The target is a DUF1657 domain-containing protein from Clostridium: MPTGTKLETALASAKGLAADMKTFSLDTDNEQAKQMFNQLASTMDGVEQSLQSRLDFVKQQEPQYNK

The starting antibody Fv, with its heavy chain (HC) and light chain (LC) each numbered sequentially: VH: EVQLVESGGGLVQPGGSLRLSCAASGFTMKYFEMNWVRQAPGKGLEWVGQILSVSLDATTHYAESVKGRFTISRDDSKNSLYLQMNSLKTEDTAVYYCARLEFLGFLFPDYWGQGTTVTVSS VL: DIVMTQTPLSLSVTPGQPASISCKSSQSLLNILGINALNWVLQKPGQSPQRLIYEASNRDSGVPDRFSGSGSGTDFTLKISRVEAEDVGVYYCMQLVLPYTFGQGTKLEIK

Structure prediction before any mutation:
Amino acid sequence: MPTGTKLETALASAKGLAADMKTFSLDTDNEQAKQMFNQLASTMDGVEQSLQSRLDFVKQQEPQYNK
Amino acid sequence: EVQLVESGGGLVQPGGSLRLSCAASGFTMKYFEMNWVRQAPGKGLEWVGQILSVSLDATTHYAESVKGRFTISRDDSKNSLYLQMNSLKTEDTAVYYCARLEFLGFLFPDYWGQGTTVTVSS
Amino acid sequence: DIVMTQTPLSLSVTPGQPASISCKSSQSLLNILGINALNWVLQKPGQSPQRLIYEASNRDSGVPDRFSGSGSGTDFTLKISRVEAEDVGVYYCMQLVLPYTFGQGTKLEIK
């Protein structure tokens, strides 16, 4: 199974990291750590956009992947 | 090509209100935090505030100088960012920039709009 | 709020000569990941700001290698090894610990 399955796995990992960073932010009382975790979560959202865009491209170029 | 285009600037009296808009193109705004930065005439840059992505509950943060008077909002369906400015003061006179500023710069570039001018004067 | 203090506030430099700008923060910008939350930003005359250096020492894509950033914690330096006419503008350090703050700016001119 080529690029599409690996990209889906990576996308799920990026979403998981974003959720973890948000959880760490909510769990800490340290304001600088809270902000850093929010910044990391935001960065993972940007990575998620990049992975999603690449996955959409792969699905468009290789329709057999979707069948 | 990424573009950020601000609009809505103008002349307003002290105590008045004004709403700025920023139209984003070339990227999907819902994935990113967005910022407002201003520059008073002949002065340096001042961060006004930010709004985080909807996945982070669109949480906002503000500079102390504008807290309670300014409200940042987003409409990701229109790929647009807004700044509602109330109880305006003469020290709010500035060029207002919309910006996508990134914490981890090796992954993503920063983008800035061209700015819109707000003048608060009697 | 973290206060960012730039020195000098103005520089007049002969083309081809070096320039150095200092930025000091009132609190450490080094976070628990070992990243300095400090950028250098240039605003050329009549233009919007643009990022030059991120995380204290990393050049952005397309920034000439005559620009270098250094420092950690509270003391940061931007150096231009050989100033060119296109380098004219105002240089700001910007820290990314909320609330974000800028230094006062350093105006670079050619003499």

All outcomes here come from assessing the interfaces of predicted structures, so neither structures nor binding are measured.

What happens when three loop leucines become charged, in HC L56R/L107D with LC L96K? The starting design, our reference, has no reliable placement on the target, so their contacts are unknown. Predicted affinity decreases. The variant cannot be placed reliably either, leaving no contacts to explain why.

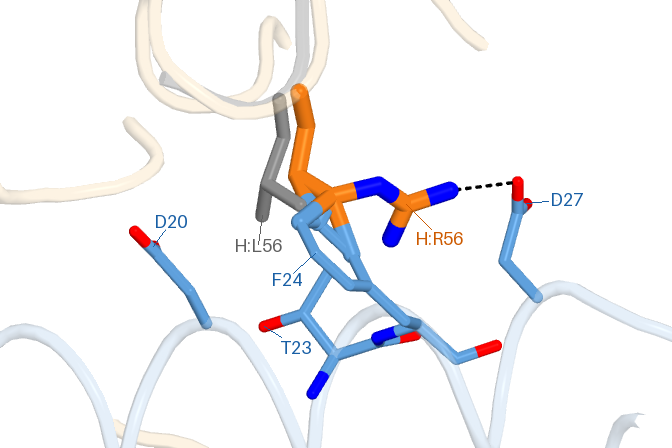
HC L56R near target Asp20, Thr23, Phe24 and Asp27, with the old binder laid onto the new pose (old side chain gray, new orange, target blue). Throughout, dashed lines are the polar contacts of just the one model drawn; the text counts only contacts that most of the models share.

How about HC F108G with LC L98Q, which removes a ring from CDR-H3 and makes CDR-L3 more polar? Neither original residue has a known partner. This variant is expected to be a weaker binder. Its position is also uncertain, so the cause stays open.

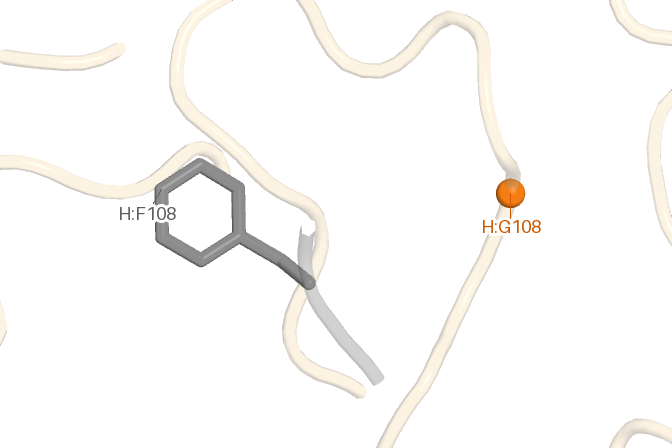
HC F108G, with the old binder laid onto the new pose and no target residue close enough to draw.

What if only the light chain changes, through LC N31Y/I32V/L96N? These CDR-L1 and CDR-L3 residues have no trustworthy contacts in the reference. Predicted affinity is lower, and again no dependable complex emerges to suggest a reason.

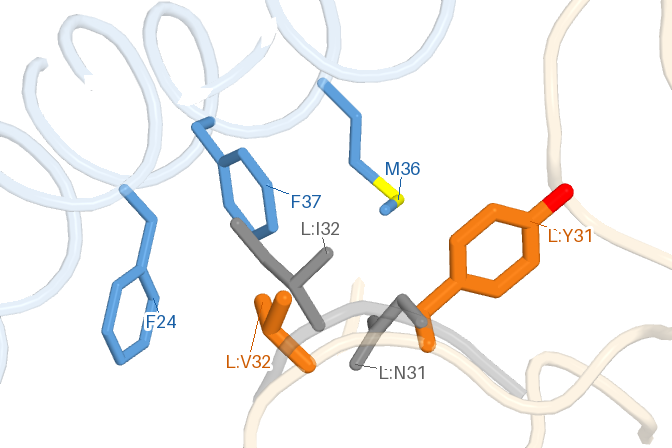
LC N31Y/I32V near target Phe24, Met36 and Phe37, with the old binder laid onto the new pose.

Does a little more bulk in CDR-L1 matter? LC A37V replaces an alanine with no established partner. Predicted affinity is about the same, the binding mode remains unresolved, and the starting design is still the reference.

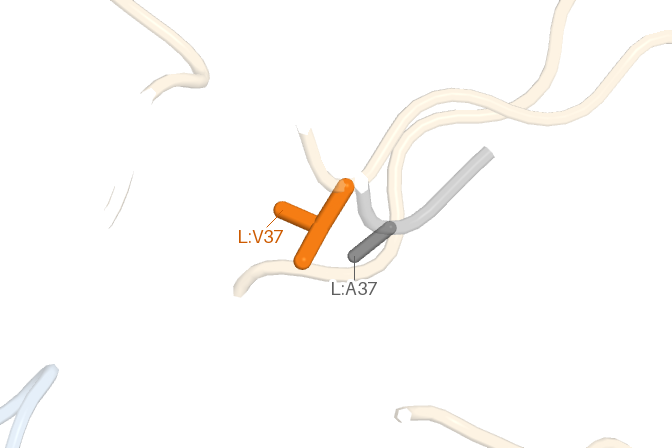
LC A37V, with no target residue close enough to draw.

What does shortening a side chain by one methylene do? HC E33D keeps the negative charge of a CDR-H1 glutamate whose contacts are unknown. Predicted affinity increases, and this becomes the reference. The antibody now has a credible placement, with HC Asp33 hydrogen bonding to target Ser42. The shorter, less flexible side chain probably holds its carboxylate at a suitable distance from that hydroxyl.

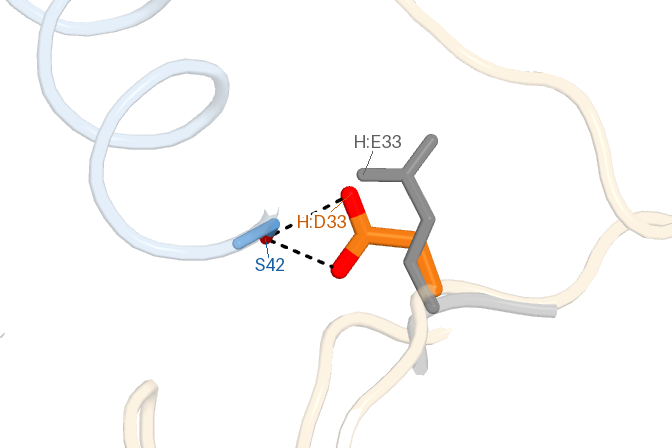
HC E33D with target Ser42.

How do two positive charges fare, in HC V54K/P109R? Neither HC Val54 in CDR-H2 nor HC Pro109 in CDR-H3 touches the target consistently. Predicted affinity is much higher, and both mutations are carried forward. HC Lys54 forms a salt bridge with target Glu48, while HC Arg109 finds no lasting partner. Elsewhere, HC Tyr31 gains a hydrogen bond between its backbone and that of target Gly46, and HC Ser53 now rests against target Ser42 and hydrogen bonds to it. The charge pair plausibly helps seat these loops on the helix, but replacing proline could also reshape CDR-H3, so neither mutation earns sole credit.

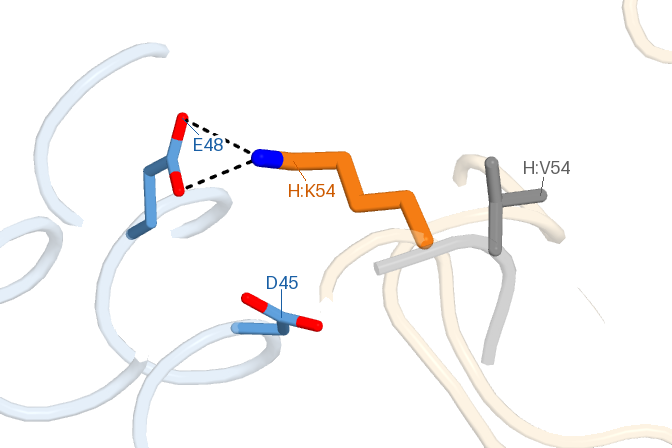
HC V54K with target Asp45 and Glu48.

What should we expect from HC S53N/L56F with LC L33G? HC Ser53 fits against target Ser42 and Asp45, hydrogen bonding to both. HC Leu56 lies against target Lys22, Asn38 and Ala41, and LC Leu33 against target Met36 and Leu40. Predicted affinity decreases sharply, and the placement becomes unreliable. Larger residues may crowd CDR-H2 while glycine gives up hydrophobic packing, though the trial cannot separate these effects.

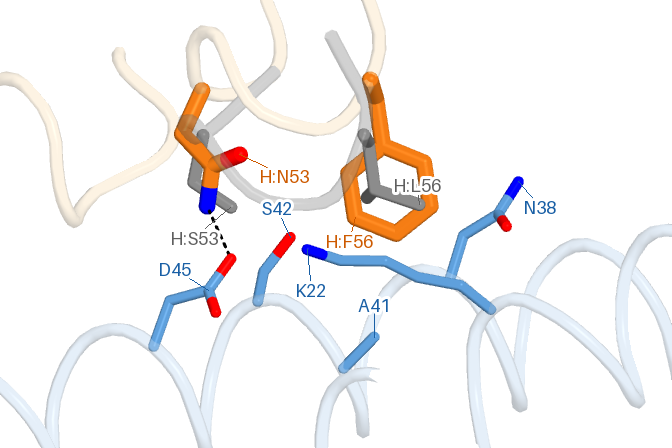
HC S53N/L56F with target Lys22, Asn38, Ala41, Ser42 and Asp45.

And LC I32L/A37V/V97Y? LC Ile32 sits against target Met36, LC Ala37 has no regular partner, and LC Val97 only grazes target Gln35. The variant is expected to be a stronger binder, and all three mutations join the reference. LC Leu32 reaches target Ala33 as well as Met36, LC Tyr97 leans on target Gln32, and LC Val37 still lacks a partner. HC Phe103 also gains packing with target Leu40, while HC Leu104 loses its packing with target Thr43. Leucine's different branching and tyrosine's broad ring probably cover this end of the helix better, although their shares are unknown.

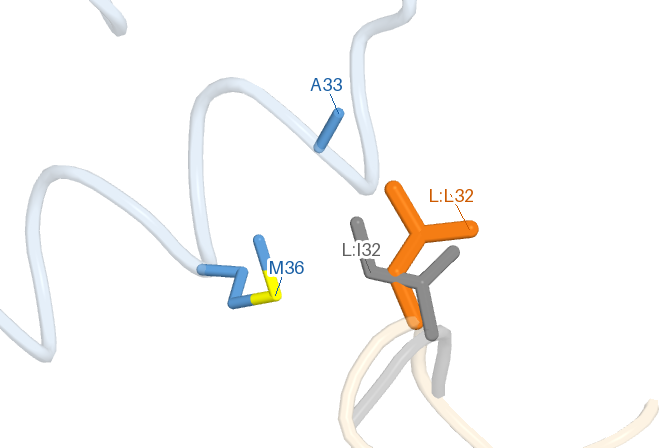
LC I32L with target Ala33 and Met36.

Where does HC F32L/L107N with LC L32D take us? HC Phe32 covers target Gly46 and Gln49, HC Leu107 brushes target Thr43, and LC Leu32 meets target Ala33 and Met36. Predicted affinity is far lower, with no convincing complex. Glycine leaves an open patch on a helix that a ring may fill better than leucine, and burying aspartate against nonpolar residues is generally costly. Either could contribute, as could the new asparagine.

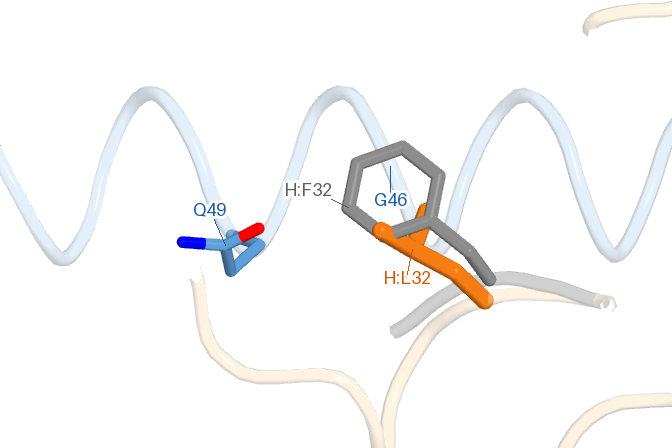
HC F32L with target Gly46 and Gln49.

What about HC F27L/L104T, at two lightly engaged positions? HC Phe27 in CDR-H1 just reaches target Gln49, and HC Leu104 in CDR-H3 skims target Thr43. Predicted affinity decreases greatly, and the antibody's position becomes uncertain. Such slight contacts do not explain the loss; one or both residues may support loop shape.

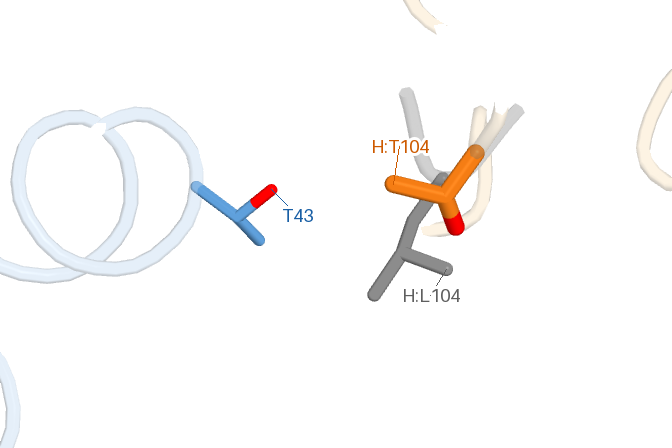
HC L104T with target Thr43.

Does removing a methyl group from CDR-H2 register? HC A58G replaces an alanine with no persistent target contact. Predicted affinity is essentially unchanged, so the reference keeps alanine. Glycine finds no partner either, suggesting that the methyl contributes little.

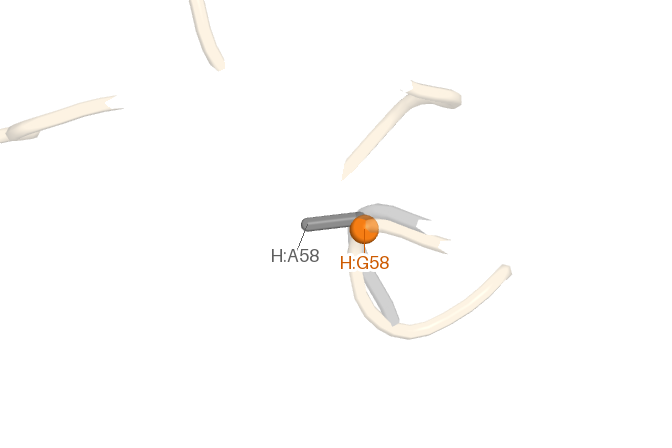
HC A58G, with no target residue close enough to draw.

How does the target receive HC S53R with LC L32M/L98I? HC Ser53 bonds to target Ser42 and Asp45, and LC Leu32 touches target Ala33 and Met36. LC Leu98 lies against target Gln35 and hydrogen bonds to it through its backbone. This is expected to be a much weaker binder, and it has no dependable placement. Arginine could in principle pair with target Asp45, but may be too large for the serine's space. The LC mutations may also disturb packing.

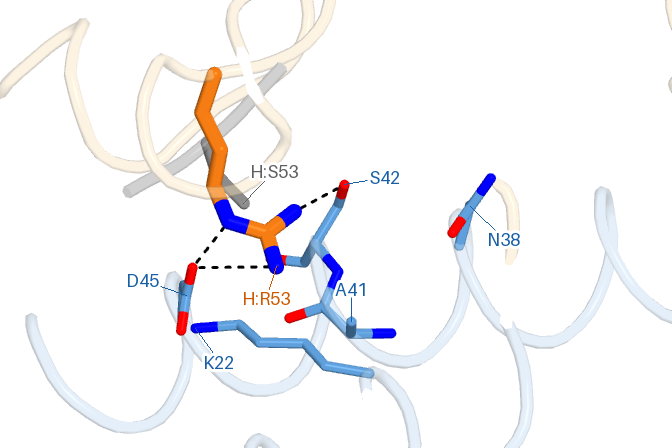
HC S53R with target Lys22, Asn38, Ala41, Ser42 and Asp45.

What follows from exchanging one hydrophobic residue for another, in HC M29L? This CDR-H1 methionine makes no sustained contact with the target. Predicted affinity is much lower. Leucine makes none either, but HC Tyr31 loses its backbone bond to target Gly46, and HC Ser53 loses both bonding and packing with target Ser42. In exchange, the HC Ser55 backbone bonds to target Lys22 and HC Leu104 settles against target Thr43, apparently without compensating. Methionine likely supports the loop from within, in a way that branched leucine cannot copy.

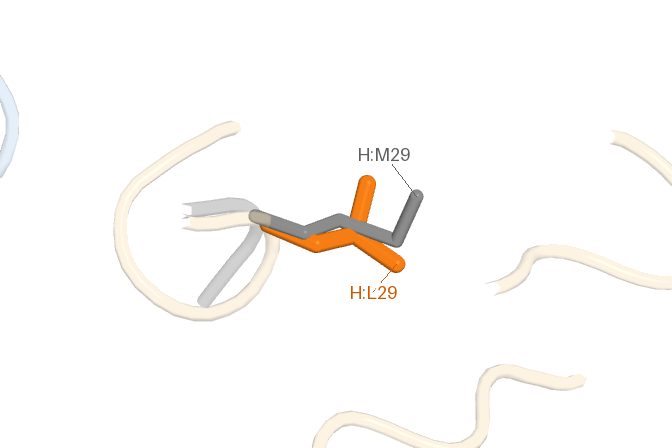
HC M29L, with no target residue close enough to draw.

What if an acid enters CDR-H1, in HC T28E/A58G? HC Thr28 hydrogen bonds through its backbone to target Gln49, while HC Ala58 has no regular partner. Predicted affinity holds roughly level, and the reference stays. HC Glu28 keeps the same bond and HC Gly58 remains unengaged. A backbone contact can presumably survive a new side chain as long as the loop stays put.

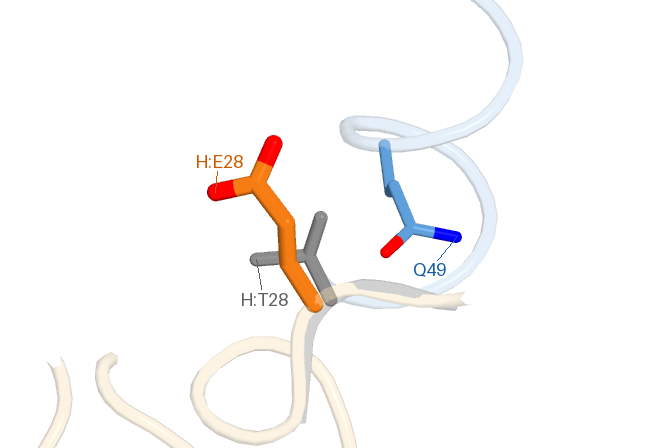
HC T28E with target Gln49.

Suppose one loop gains a ring and another trades one for a charge: how does HC S55Y/F103R fare? HC Ser55 hydrogen bonds to target Asp45 through both backbone and side chain, and HC Phe103 rests on target Gln39 and Leu40. Predicted affinity decreases steeply, and no reliable arrangement remains. Tyrosine probably cannot reproduce serine's short reach, and arginine may suit the leucine surface poorly, but neither is tested alone.

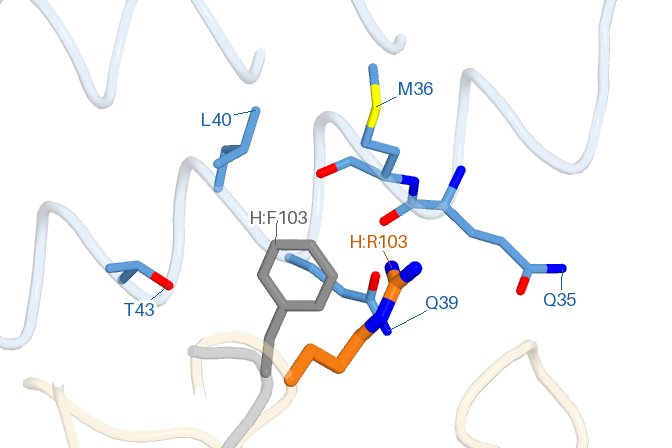
HC F103R near target Gln35, Met36, Gln39, Leu40 and Thr43, with the variant laid onto the reference's pose.

How does HC S53N behave when paired with LC L96H? HC Ser53 engages target Ser42 and Asp45, and the LC Leu96 backbone bonds to target Gln39. Predicted affinity is far lower. LC His96 preserves its backbone bond, but HC Asn53 retains only a hydrogen bond to target Asp45. Also lost are the HC Lys54 salt bridge to target Glu48 and the backbone bonds from HC Tyr31 to target Gly46 and HC Ser55 to target Asp45, although HC Leu104 gains packing with target Thr43. The pattern suggests that asparagine displaces the neighboring loops, without excluding a role for histidine.

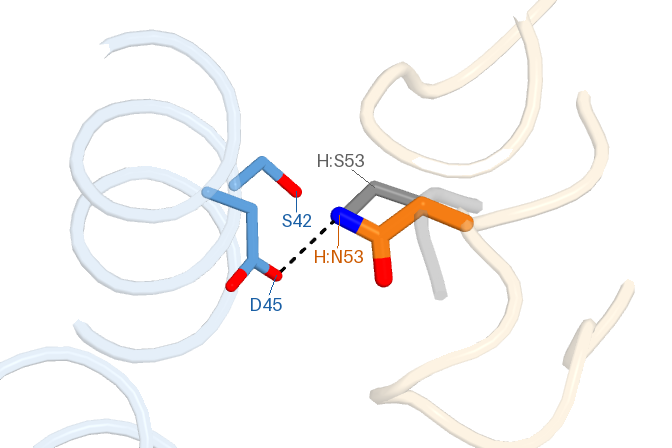
HC S53N with target Ser42 and Asp45.

What do a lysine and a proline bring, in HC T28K/F106P? HC Thr28 has its backbone bond to target Gln49, and HC Phe106 in CDR-H3 has no consistent target contact. A much weaker binder is expected, with no trustworthy placement. Since glutamate is tolerated at HC position 28, distortion of CDR-H3 by proline is a reasonable suspicion, though lysine's opposite charge could matter too.

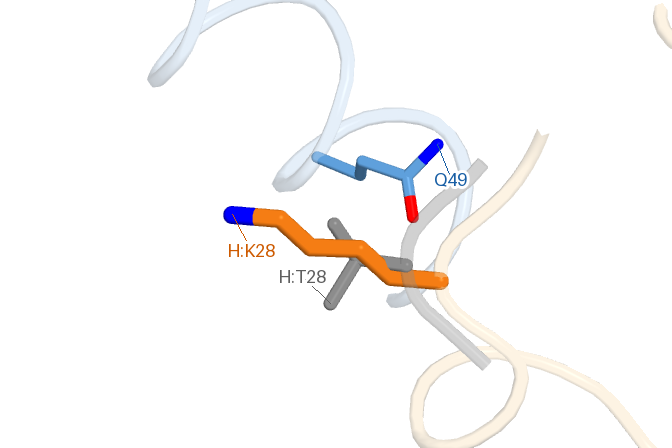
HC T28K with target Gln49.

The best design overall carries HC E33D/V54K/P109R and LC I32L/A37V/V97Y, with a confidently modelled interface and far higher predicted affinity than the start: VH: EVQLVESGGGLVQPGGSLRLSCAASGFTMKYFDMNWVRQAPGKGLEWVGQILSKSLDATTHYAESVKGRFTISRDDSKNSLYLQMNSLKTEDTAVYYCARLEFLGFLFRDYWGQGTTVTVSS VL: DIVMTQTPLSLSVTPGQPASISCKSSQSLLNLLGINVLNWVLQKPGQSPQRLIYEASNRDSGVPDRFSGSGSGTDFTLKISRVEAEDVGVYYCMQLYLPYTFGQGTKLEIK

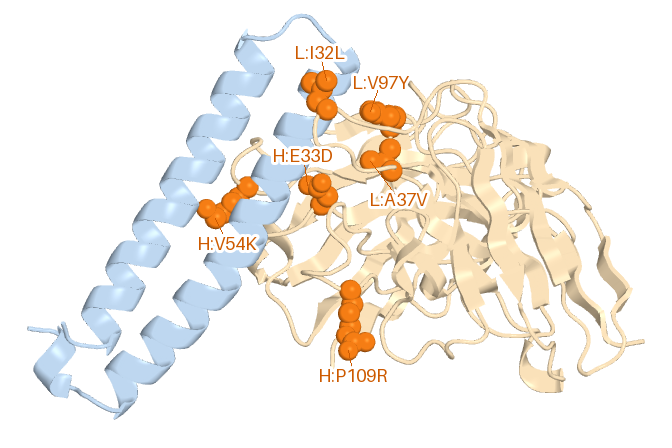
The final complex, with the target pale blue, the binder pale orange and side chains that differ from the start as orange spheres.

So what does this target want from a binder? Around target Ser42 and Asp45, the predictions favor short hydrogen-bonding side chains: HC Asp33, Ser53 and Ser55. Complementary charges flank them, HC Lys54 for target Glu48 and HC Asp57 for target Lys22, with HC Leu56 packed alongside. The aromatic HC Tyr31, Phe32 and Phe108 cover the target from Asp45 to Gln49. Hydrophobic LC Leu32, LC Leu33 and HC Phe103 suit the patch of target Ala33, Met36 and Leu40, while LC Tyr97 covers target Gln32. Backbone bonds from HC Thr28, LC Leu96 and LC Leu98 hold target Gln49, Gln39 and Gln35, respectively.

The predictions disfavor variants that enlarge the CDR-H2 serines or put charge or glycine against the hydrophobic patch, though that evidence comes from combined mutations. They also favor keeping HC Met29 and, less certainly, HC Phe27, Leu104 and Phe106, which touch the target little if at all but may hold the binding loops in shape.